Side chains at the interface of a minibinder with ribosomal protein bL17

Our target is bL17, a protein of the large subunit of the bacterial ribosome. The site is a set of strands and their adjoining loops, where exposed hydrophobic and aromatic side chains lie among charged ones.

Here is the target: MRHRVKGKKLGRPTEHRLLMLRNLVTDLIEHGKVVTTVARAKELKRLADKVINKAKQEDKVKAIREVLTIVTRKDVAYKLVNEIAPKYANRNGGYTRLLHYSFRKGDAAPTAIVMLVEPKEGNSEE

And here is our starting binder, 72 residues in three helices: SWEELYLELERAMKAAMKIIQKIEETGKGSPELKRLAKKIKKAALKLDTNEEKRKTLALVKKFLRLAKKEAQ

Structure prediction before any mutation:
């Protein structure tokens, strides 16, 4: 019973949180990194894997259509499908890393940097 | 490999940022430790390439070694 009211509650926190998360993944794809709370960062990592996997589909028209259900700006969706996702052809998931940046102090939530894994094989193994 | 770089950086950065936050809260630490802490925070926000990540990892390792030495 209570679960079904999530989409019907006044103030729709789920819808606001989803839009916030969609904008975060859009920024991550566009800029390669984003800073947010650790809690949002963990959710962002899952969403980034999903959207990059959708972007890797062979059918580019279908890929763009599906990516646009997550990415909020068309120019970023095009860049993801045409330029970024092909670089991850040999990787299956794990497209991001999380670096802790700050820890809880009083009411301040801990923060992290989320970044895209550089897709090419290393030419320096140090 | 790049994957090993990311794993090391994730682990080392987490350890370092905990210590850095304590330094900022207490004001304790040698001048060199505080200088490295400031450099690490700036570097973390500017990571773009794997080479920058590698350089930052070296900086973080230096910081952790110094912090361990000073805690003894």

Helix 1 of the binder runs along the target's Arg97, Leu99 and Phe103. Helix 2 meets target Tyr101, and the following loop and helix 3 reach target Lys33, Met115 and Glu118. Every structure and every change in binding we discuss is computed, not measured. Each candidate is built from, and compared with, the best design so far, which we call the reference.

Candidate 1. Leucine in place of Met17, with phenylalanine in place of Leu45, likely disfavors complex formation strongly. In the reference, these residues converge on target Tyr101 from helices 1 and 2, and Met17 also reaches target Phe103. The candidate cannot be placed reliably on the target. Both replacements are hydrophobic, so shape may be the difficulty, and we keep neither.

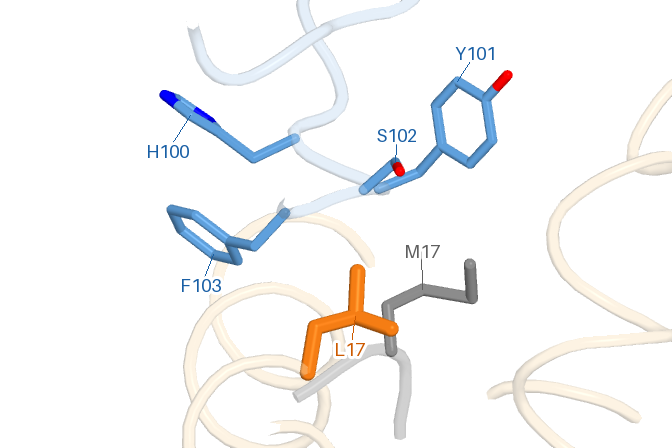
Leucine in place of Met17 near target Tyr101 and Phe103, with the old side chain gray, the new one orange and target residues blue. In every panel, a dashed line is a polar contact in that particular model; a bond that most other predictions lack is treated as absent in the text.

Candidate 2. The variant with aspartate in place of Gln21, asparagine in place of Glu25 and leucine in place of Lys41 is one to drop, predicted to bind far worse. Gln21 normally hydrogen-bonds to the backbone of target Phe103, while Glu25 and Lys41 lie against target Lys105 and Tyr101, respectively. No dependable complex emerges, though the shorter helix 1 side chains might fall short of their partners.

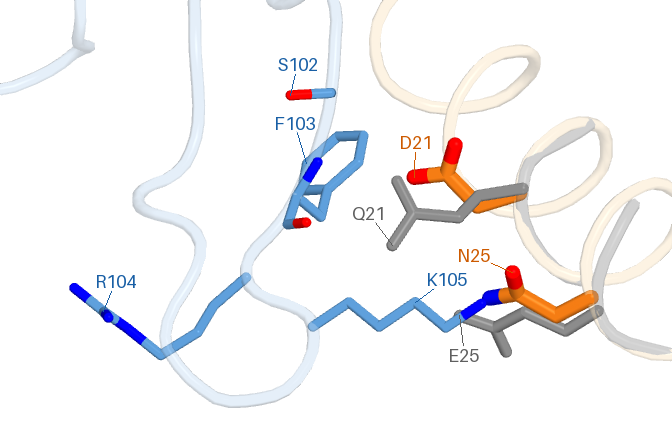
Aspartate in place of Gln21 and asparagine in place of Glu25, overlaid on the reference pose near target Phe103 and Lys105.

Candidate 3. The model suggests that tryptophan in place of Tyr6, glutamine in place of Lys14 and leucine in place of Lys53 leave affinity lower than before. Tryptophan still finds target Arg97, but lacks tyrosine's hydrogen bond to the backbone of target Glu118. Gln14 keeps the old neighbors, whereas Leu53 lets go of target Met115. Binder Asn50 also loses a hydrogen bond to Glu118, suggesting that this end of the interface loosens. The reference stands.

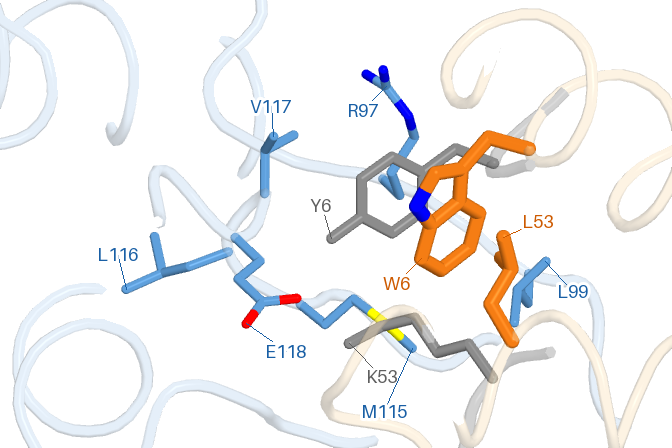
Tryptophan in place of Tyr6 and leucine in place of Lys53, near target Arg97, Met115 and Glu118.

Candidate 4. Aspartate in place of Tyr6, arginine in place of Lys14 and isoleucine in place of Ala44 likely make complex formation much less favorable. The original residues touch target Arg97 and Val117, His100 and Phe103, and Tyr101, respectively. Removing a ring or crowding helix 2 could each be costly, but without a trustworthy structure we cannot separate them, and all three mutations are set aside.

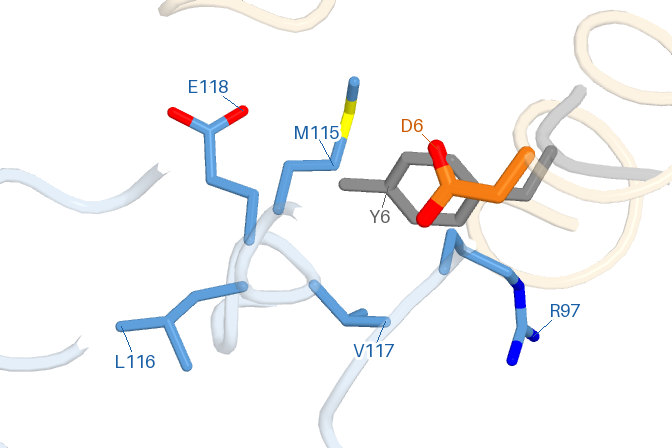
Aspartate in place of Tyr6, overlaid on the reference pose near target Arg97, Val117 and Glu118.

Candidate 5. With lysine in place of both Leu9 and Arg54, we have a variant to discard, as its predicted binding is far weaker. Leu9 rests on target Leu99, while Arg54, in helix 3, only grazes target Glu126. Putting a charge against a hydrophobic side chain is a plausible cause, although the new arrangement is uncertain and neither mutation is tried alone.

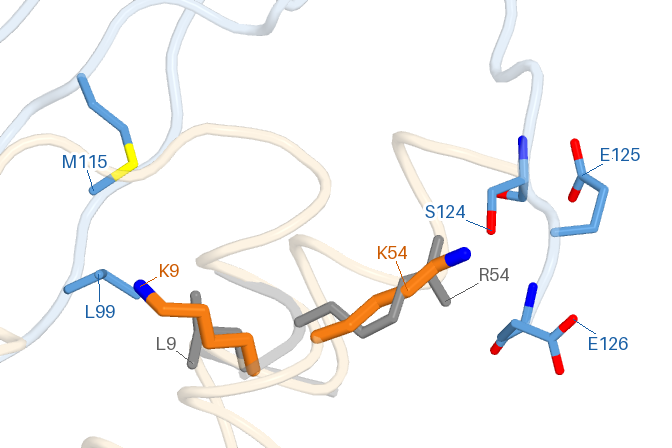
Lysine in place of Leu9 and Arg54, overlaid on the reference pose near target Leu99 and Glu126.

Candidate 6. According to the model, aspartate in place of Tyr6 and arginine in place of Lys14 leave affinity far lower. Asp6 still touches target Arg97 but gives up Val117 and the Glu118 backbone. Arg14 keeps target His100 and loses Phe103. Helix 1 thus seems to lose its grip in two places, and this pair is costly even without the isoleucine of candidate 4. We stay with the starting design.

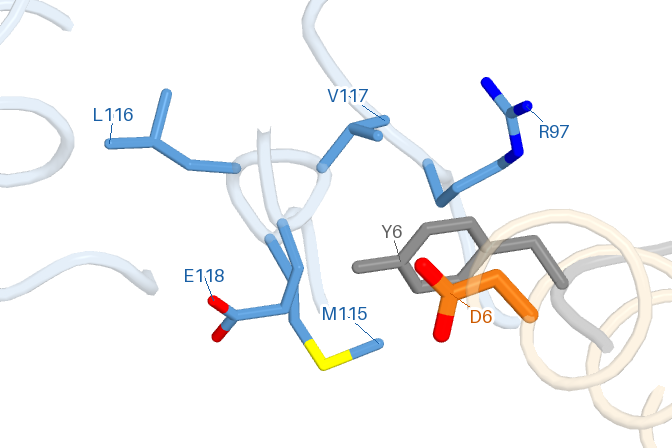
Aspartate in place of Tyr6, near target Arg97, Val117 and Glu118.

Candidate 7. Methionine in place of Tyr6, isoleucine in place of Met13 and methionine in place of Leu47 likely favor complex formation, and become part of our reference. Met6 retains only target Arg97, and Ile13 takes over the contact with target Leu99. In the loop, where leucine leaned on target Met115, Met47 makes a backbone hydrogen bond to target Lys33. Binder Leu45 gains target Ile113, while binder Leu9 and Ala44 lose packing. A better hydrophobic fit may outweigh the losses, but no single mutation can take the credit.

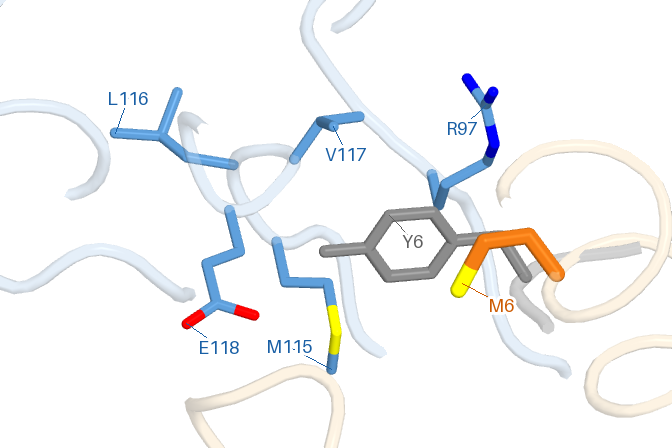
Methionine in place of Tyr6, near target Arg97, Met115 and Val117.

Candidate 8. The variant with tyrosine in place of Met6 and glutamate in place of Leu7 is a keeper, predicted to bind better. The restored ring lies against target Arg97, Met115 and Val117, and again hydrogen-bonds to the Glu118 backbone. Leu7 had no lasting contact, and Glu7 just brushes Arg97. The contacts point toward tyrosine, though an acid near that arginine could also help, and both mutations go forward.

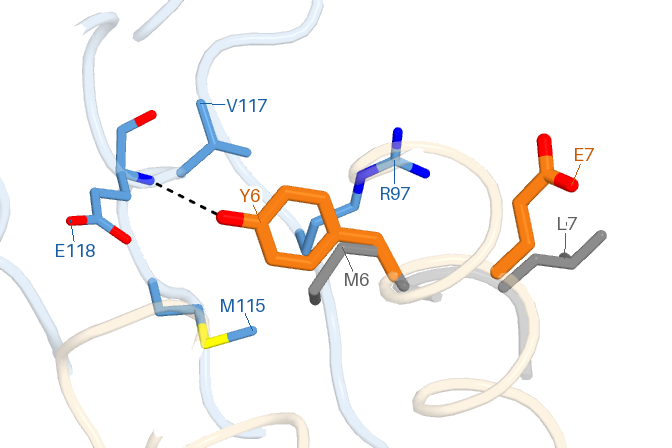
Tyrosine in place of Met6 and glutamate in place of Leu7, near target Arg97, Met115 and Glu118.

Candidate 9. The model suggests that histidine in place of Glu10 leaves affinity much lower than before. Histidine still touches target Leu99, but the salt bridge to target Arg97 is gone, and binder Tyr6 and Ile13 lose contacts too. Because this mutation comes alone, we can infer that Glu10 helps hold this stretch of helix 1 in position, and we retain it.

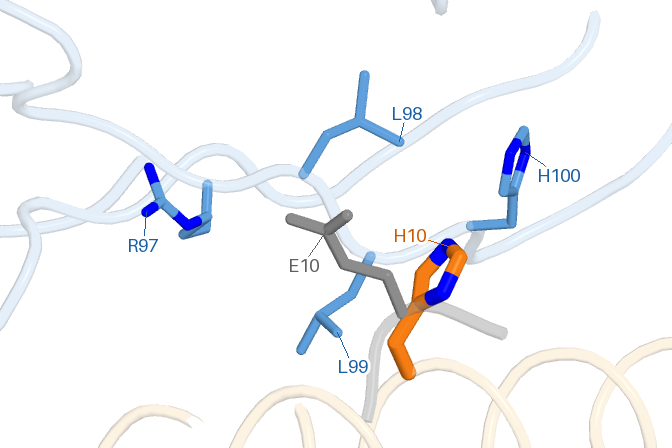
Histidine in place of Glu10, near target Arg97 and Leu99.

Candidate 10. Isoleucine in place of Lys41 likely disfavors complex formation by a wide margin, so lysine stays. Its long, flexible chain lies against the ring of target Tyr101, which a shorter, branched, uncharged residue may be unable to match. That remains an inference, since the candidate has no convincing bound structure.

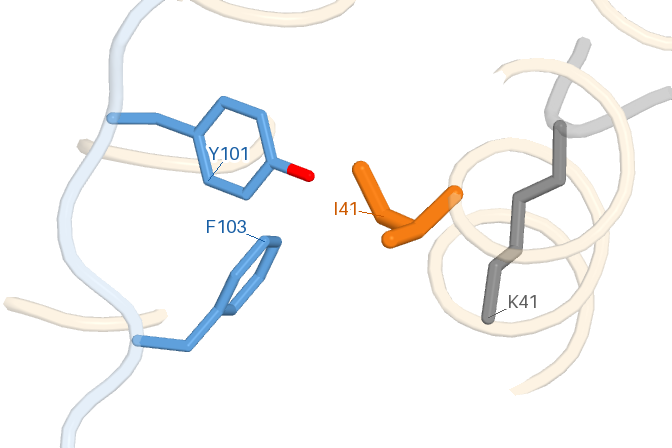
Isoleucine in place of Lys41, near target Tyr101 and Phe103.

Candidate 11. For glutamate in place of Trp2, proline in place of Asn50 and lysine in place of Arg54, the prediction is essentially no gain and no loss. Trp2 hardly meets the target, whereas Glu2 forms a salt bridge with target Arg91. Pro50 stays against target Glu118 but gives up asparagine's hydrogen bonds, and position 54 has no stable contact either way. Gains and losses may cancel, and the reference is unchanged.

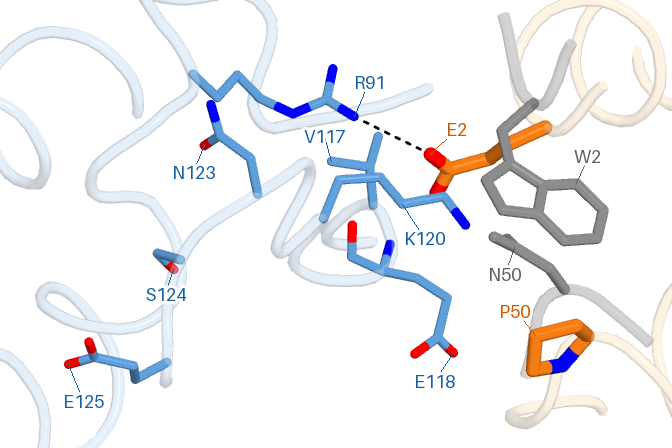
Glutamate in place of Trp2 and proline in place of Asn50, near target Arg91 and Glu118.

Candidate 12. Tryptophan in place of Glu10 and glutamate in place of Thr49 leave modelled affinity far lower, and neither is kept. We have only the old contacts to go on, as the new placement is unreliable. Tryptophan cannot supply the salt bridge to target Arg97, and an acid at loop position 49 might repel target Glu118, which threonine lightly touches.

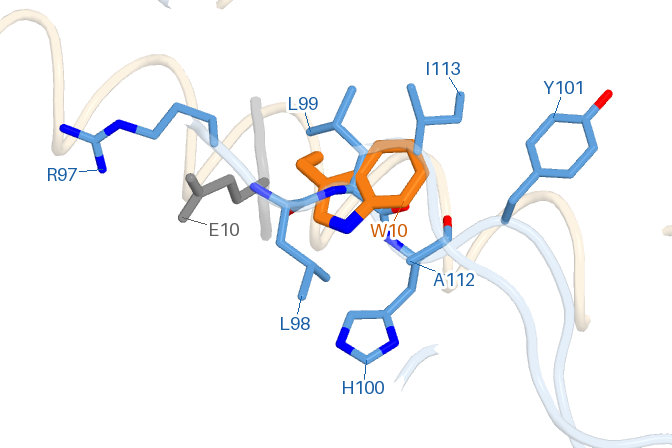
Tryptophan in place of Glu10, overlaid on the reference pose near target Arg97, Leu99 and His100.

Candidate 13. Glutamate in place of Ala44, with histidine in place of Thr49, likely works strongly against complex formation. Ala44 sits just within reach of target Lys33 and Ile113, and Thr49 skims target Glu118. There may be little room for larger residues, but such faint contacts explain little and no clear complex is predicted. We leave both mutations behind.

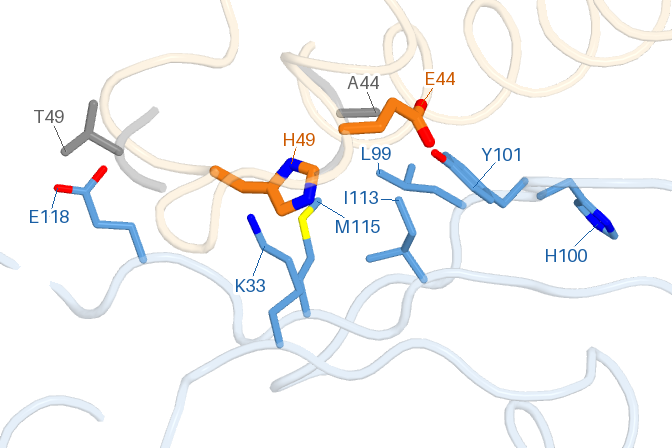
Glutamate in place of Ala44 and histidine in place of Thr49, overlaid on the reference pose near target Lys33, Ile113 and Glu118.

Candidate 14. The variant with arginine in place of Lys53 is one to keep, expected to bind better, and it becomes the reference. Both side chains lie on target Met115, where arginine's broad, flat end may fit more snugly. Elsewhere, binder Lys41 gains a backbone hydrogen bond to target Tyr101, and binder Asp48 a salt bridge with target Lys33, while binder Met17 and Met47 shed contacts. Some of the benefit may therefore be indirect.

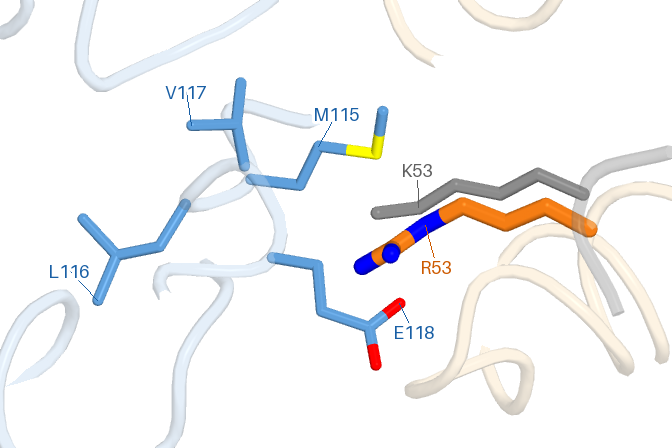
Arginine in place of Lys53, near target Met115 and Glu118.

Candidate 15. The model suggests that arginine in place of Lys41, with tyrosine in place of both Asp48 and Arg53, leaves affinity lower. Positions 41 and 53 keep their target partners, Tyr101 and Met115. However, Tyr48 forfeits the salt bridge to target Lys33, and binder Tyr6 loses its hydrogen bond to target Glu118. These polar losses may explain the decline, and the reference holds.

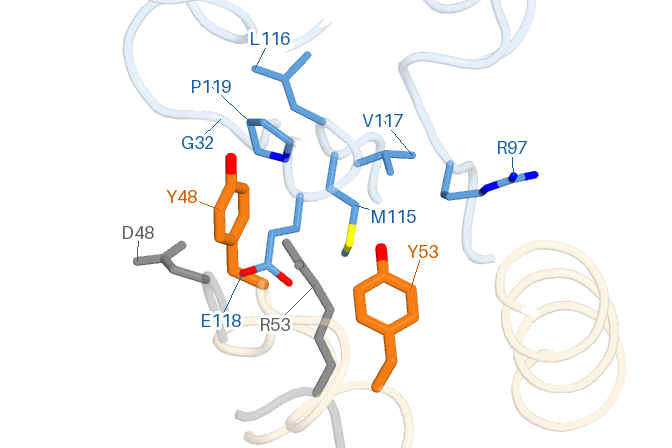
Tyrosine in place of Arg53 and Asp48, near target Met115, Glu118 and Pro119.

Candidate 16. Tyrosine in place of Lys18 likely leaves complex formation about as favorable as before. Either side chain reaches from helix 1 to rest on target Phe103. A ring apparently offers little here beyond what lysine's hydrocarbon chain already provides, so lysine remains.

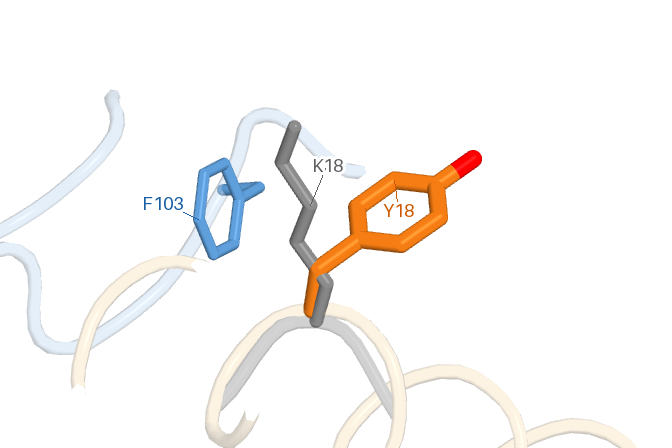
Tyrosine in place of Lys18, beside target Phe103.

Candidate 17. The variant with aspartate in place of Glu10 and glycine in place of Met17 is dropped, with far weaker predicted binding. Aspartate keeps the charge but is one carbon shorter, and it hydrogen-bonds to target His100 instead of pairing with Arg97. Glycine gives up methionine's packing against target Tyr101 and may destabilize the helix. Binder Lys14, Lys18 and Gln21 also lose interactions with target Phe103, which new contacts nearby do not seem to replace.

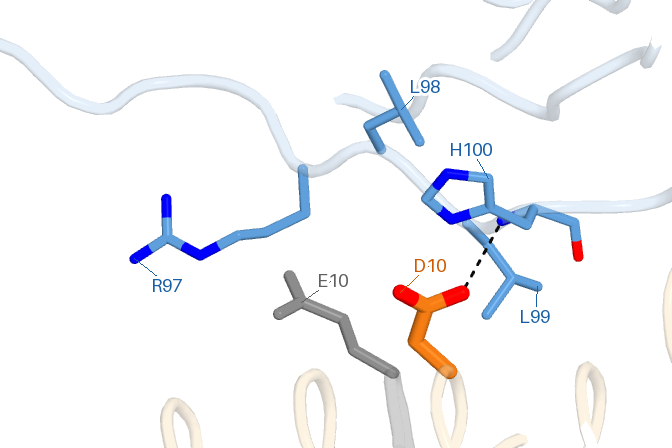
Aspartate in place of Glu10, near target Arg97, Leu99 and His100.

Candidate 18. Glutamate in place of both Trp2 and Tyr6, with phenylalanine in place of Leu45, leaves computed affinity far lower. Trp2 is peripheral, but Tyr6 is closely engaged, and Leu45 fits against target Tyr101 and Ile113. With no credible pose to inspect, we can only suspect the lost ring or the added bulk on helix 2. None of these mutations goes forward.

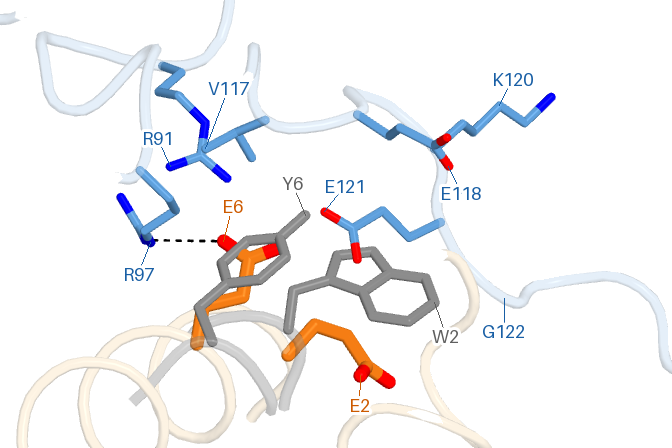
Glutamate in place of Tyr6 and Trp2, near target Arg91, Arg97 and Glu118.

Candidate 19. Glutamate in place of Trp2 and aspartate in place of Tyr6 likely disfavor complex formation heavily, and we keep the reference. Position 2 remains marginal. Asp6 gains a salt bridge to target Arg97 but loses target Met115, Val117 and the Glu118 backbone, and binder Asp48 parts from target Lys33. Since Glu2 is tolerated in candidate 11, albeit with other mutations, the missing tyrosine is the likelier cause.

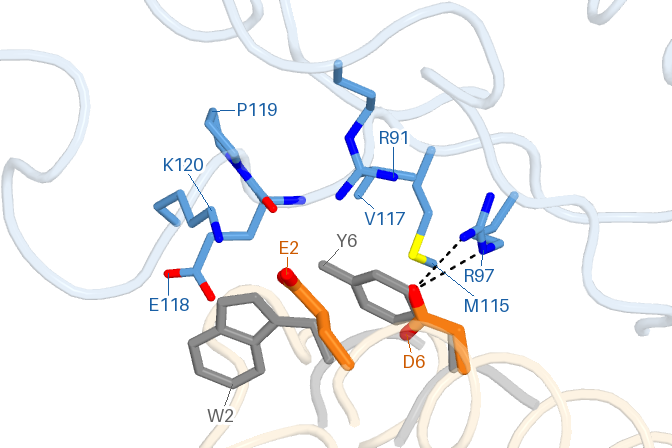
Glutamate in place of Trp2 and aspartate in place of Tyr6, near target Arg97, Val117 and Glu118.

The best design overall is candidate 14, with a confidently modelled interface and far better predicted binding than the start. It carries glutamate in place of Leu7, isoleucine in place of Met13, methionine in place of Leu47 and arginine in place of Lys53.

Here is its sequence: SWEELYEELERAIKAAMKIIQKIEETGKGSPELKRLAKKIKKAALKMDTNEERRKTLALVKKFLRLAKKEAQ

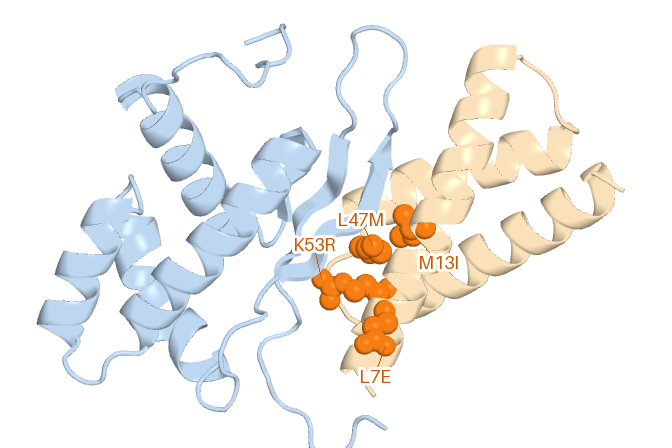
The final complex, with the target pale blue, the binder pale orange and side chains that differ from the start as orange spheres.

So what does this target want? On helix 1, the predictions favor tyrosine at position 6, offering a ring to target Arg97, Met115 and Val117 and a hydrogen bond to the Glu118 backbone. They favor glutamate at 10, with the charge and reach to pair with target Arg97. Hydrophobic residues at 13 and 17 cover target Leu99 and Tyr101, while long side chains at 14, 18 and 21 meet target Phe103. Farther along the binder, the favored arrangement has Lys41 and Leu45 against target Tyr101, Asp48 paired with target Lys33, and arginine at 53 on target Met115.

The predictions argue most directly against histidine at binder position 10 and isoleucine at 41, and consistently against an acid at 6. Charge at 9 and extra bulk at 44 or 45 also look unfavorable, though we see those only in combination with other mutations.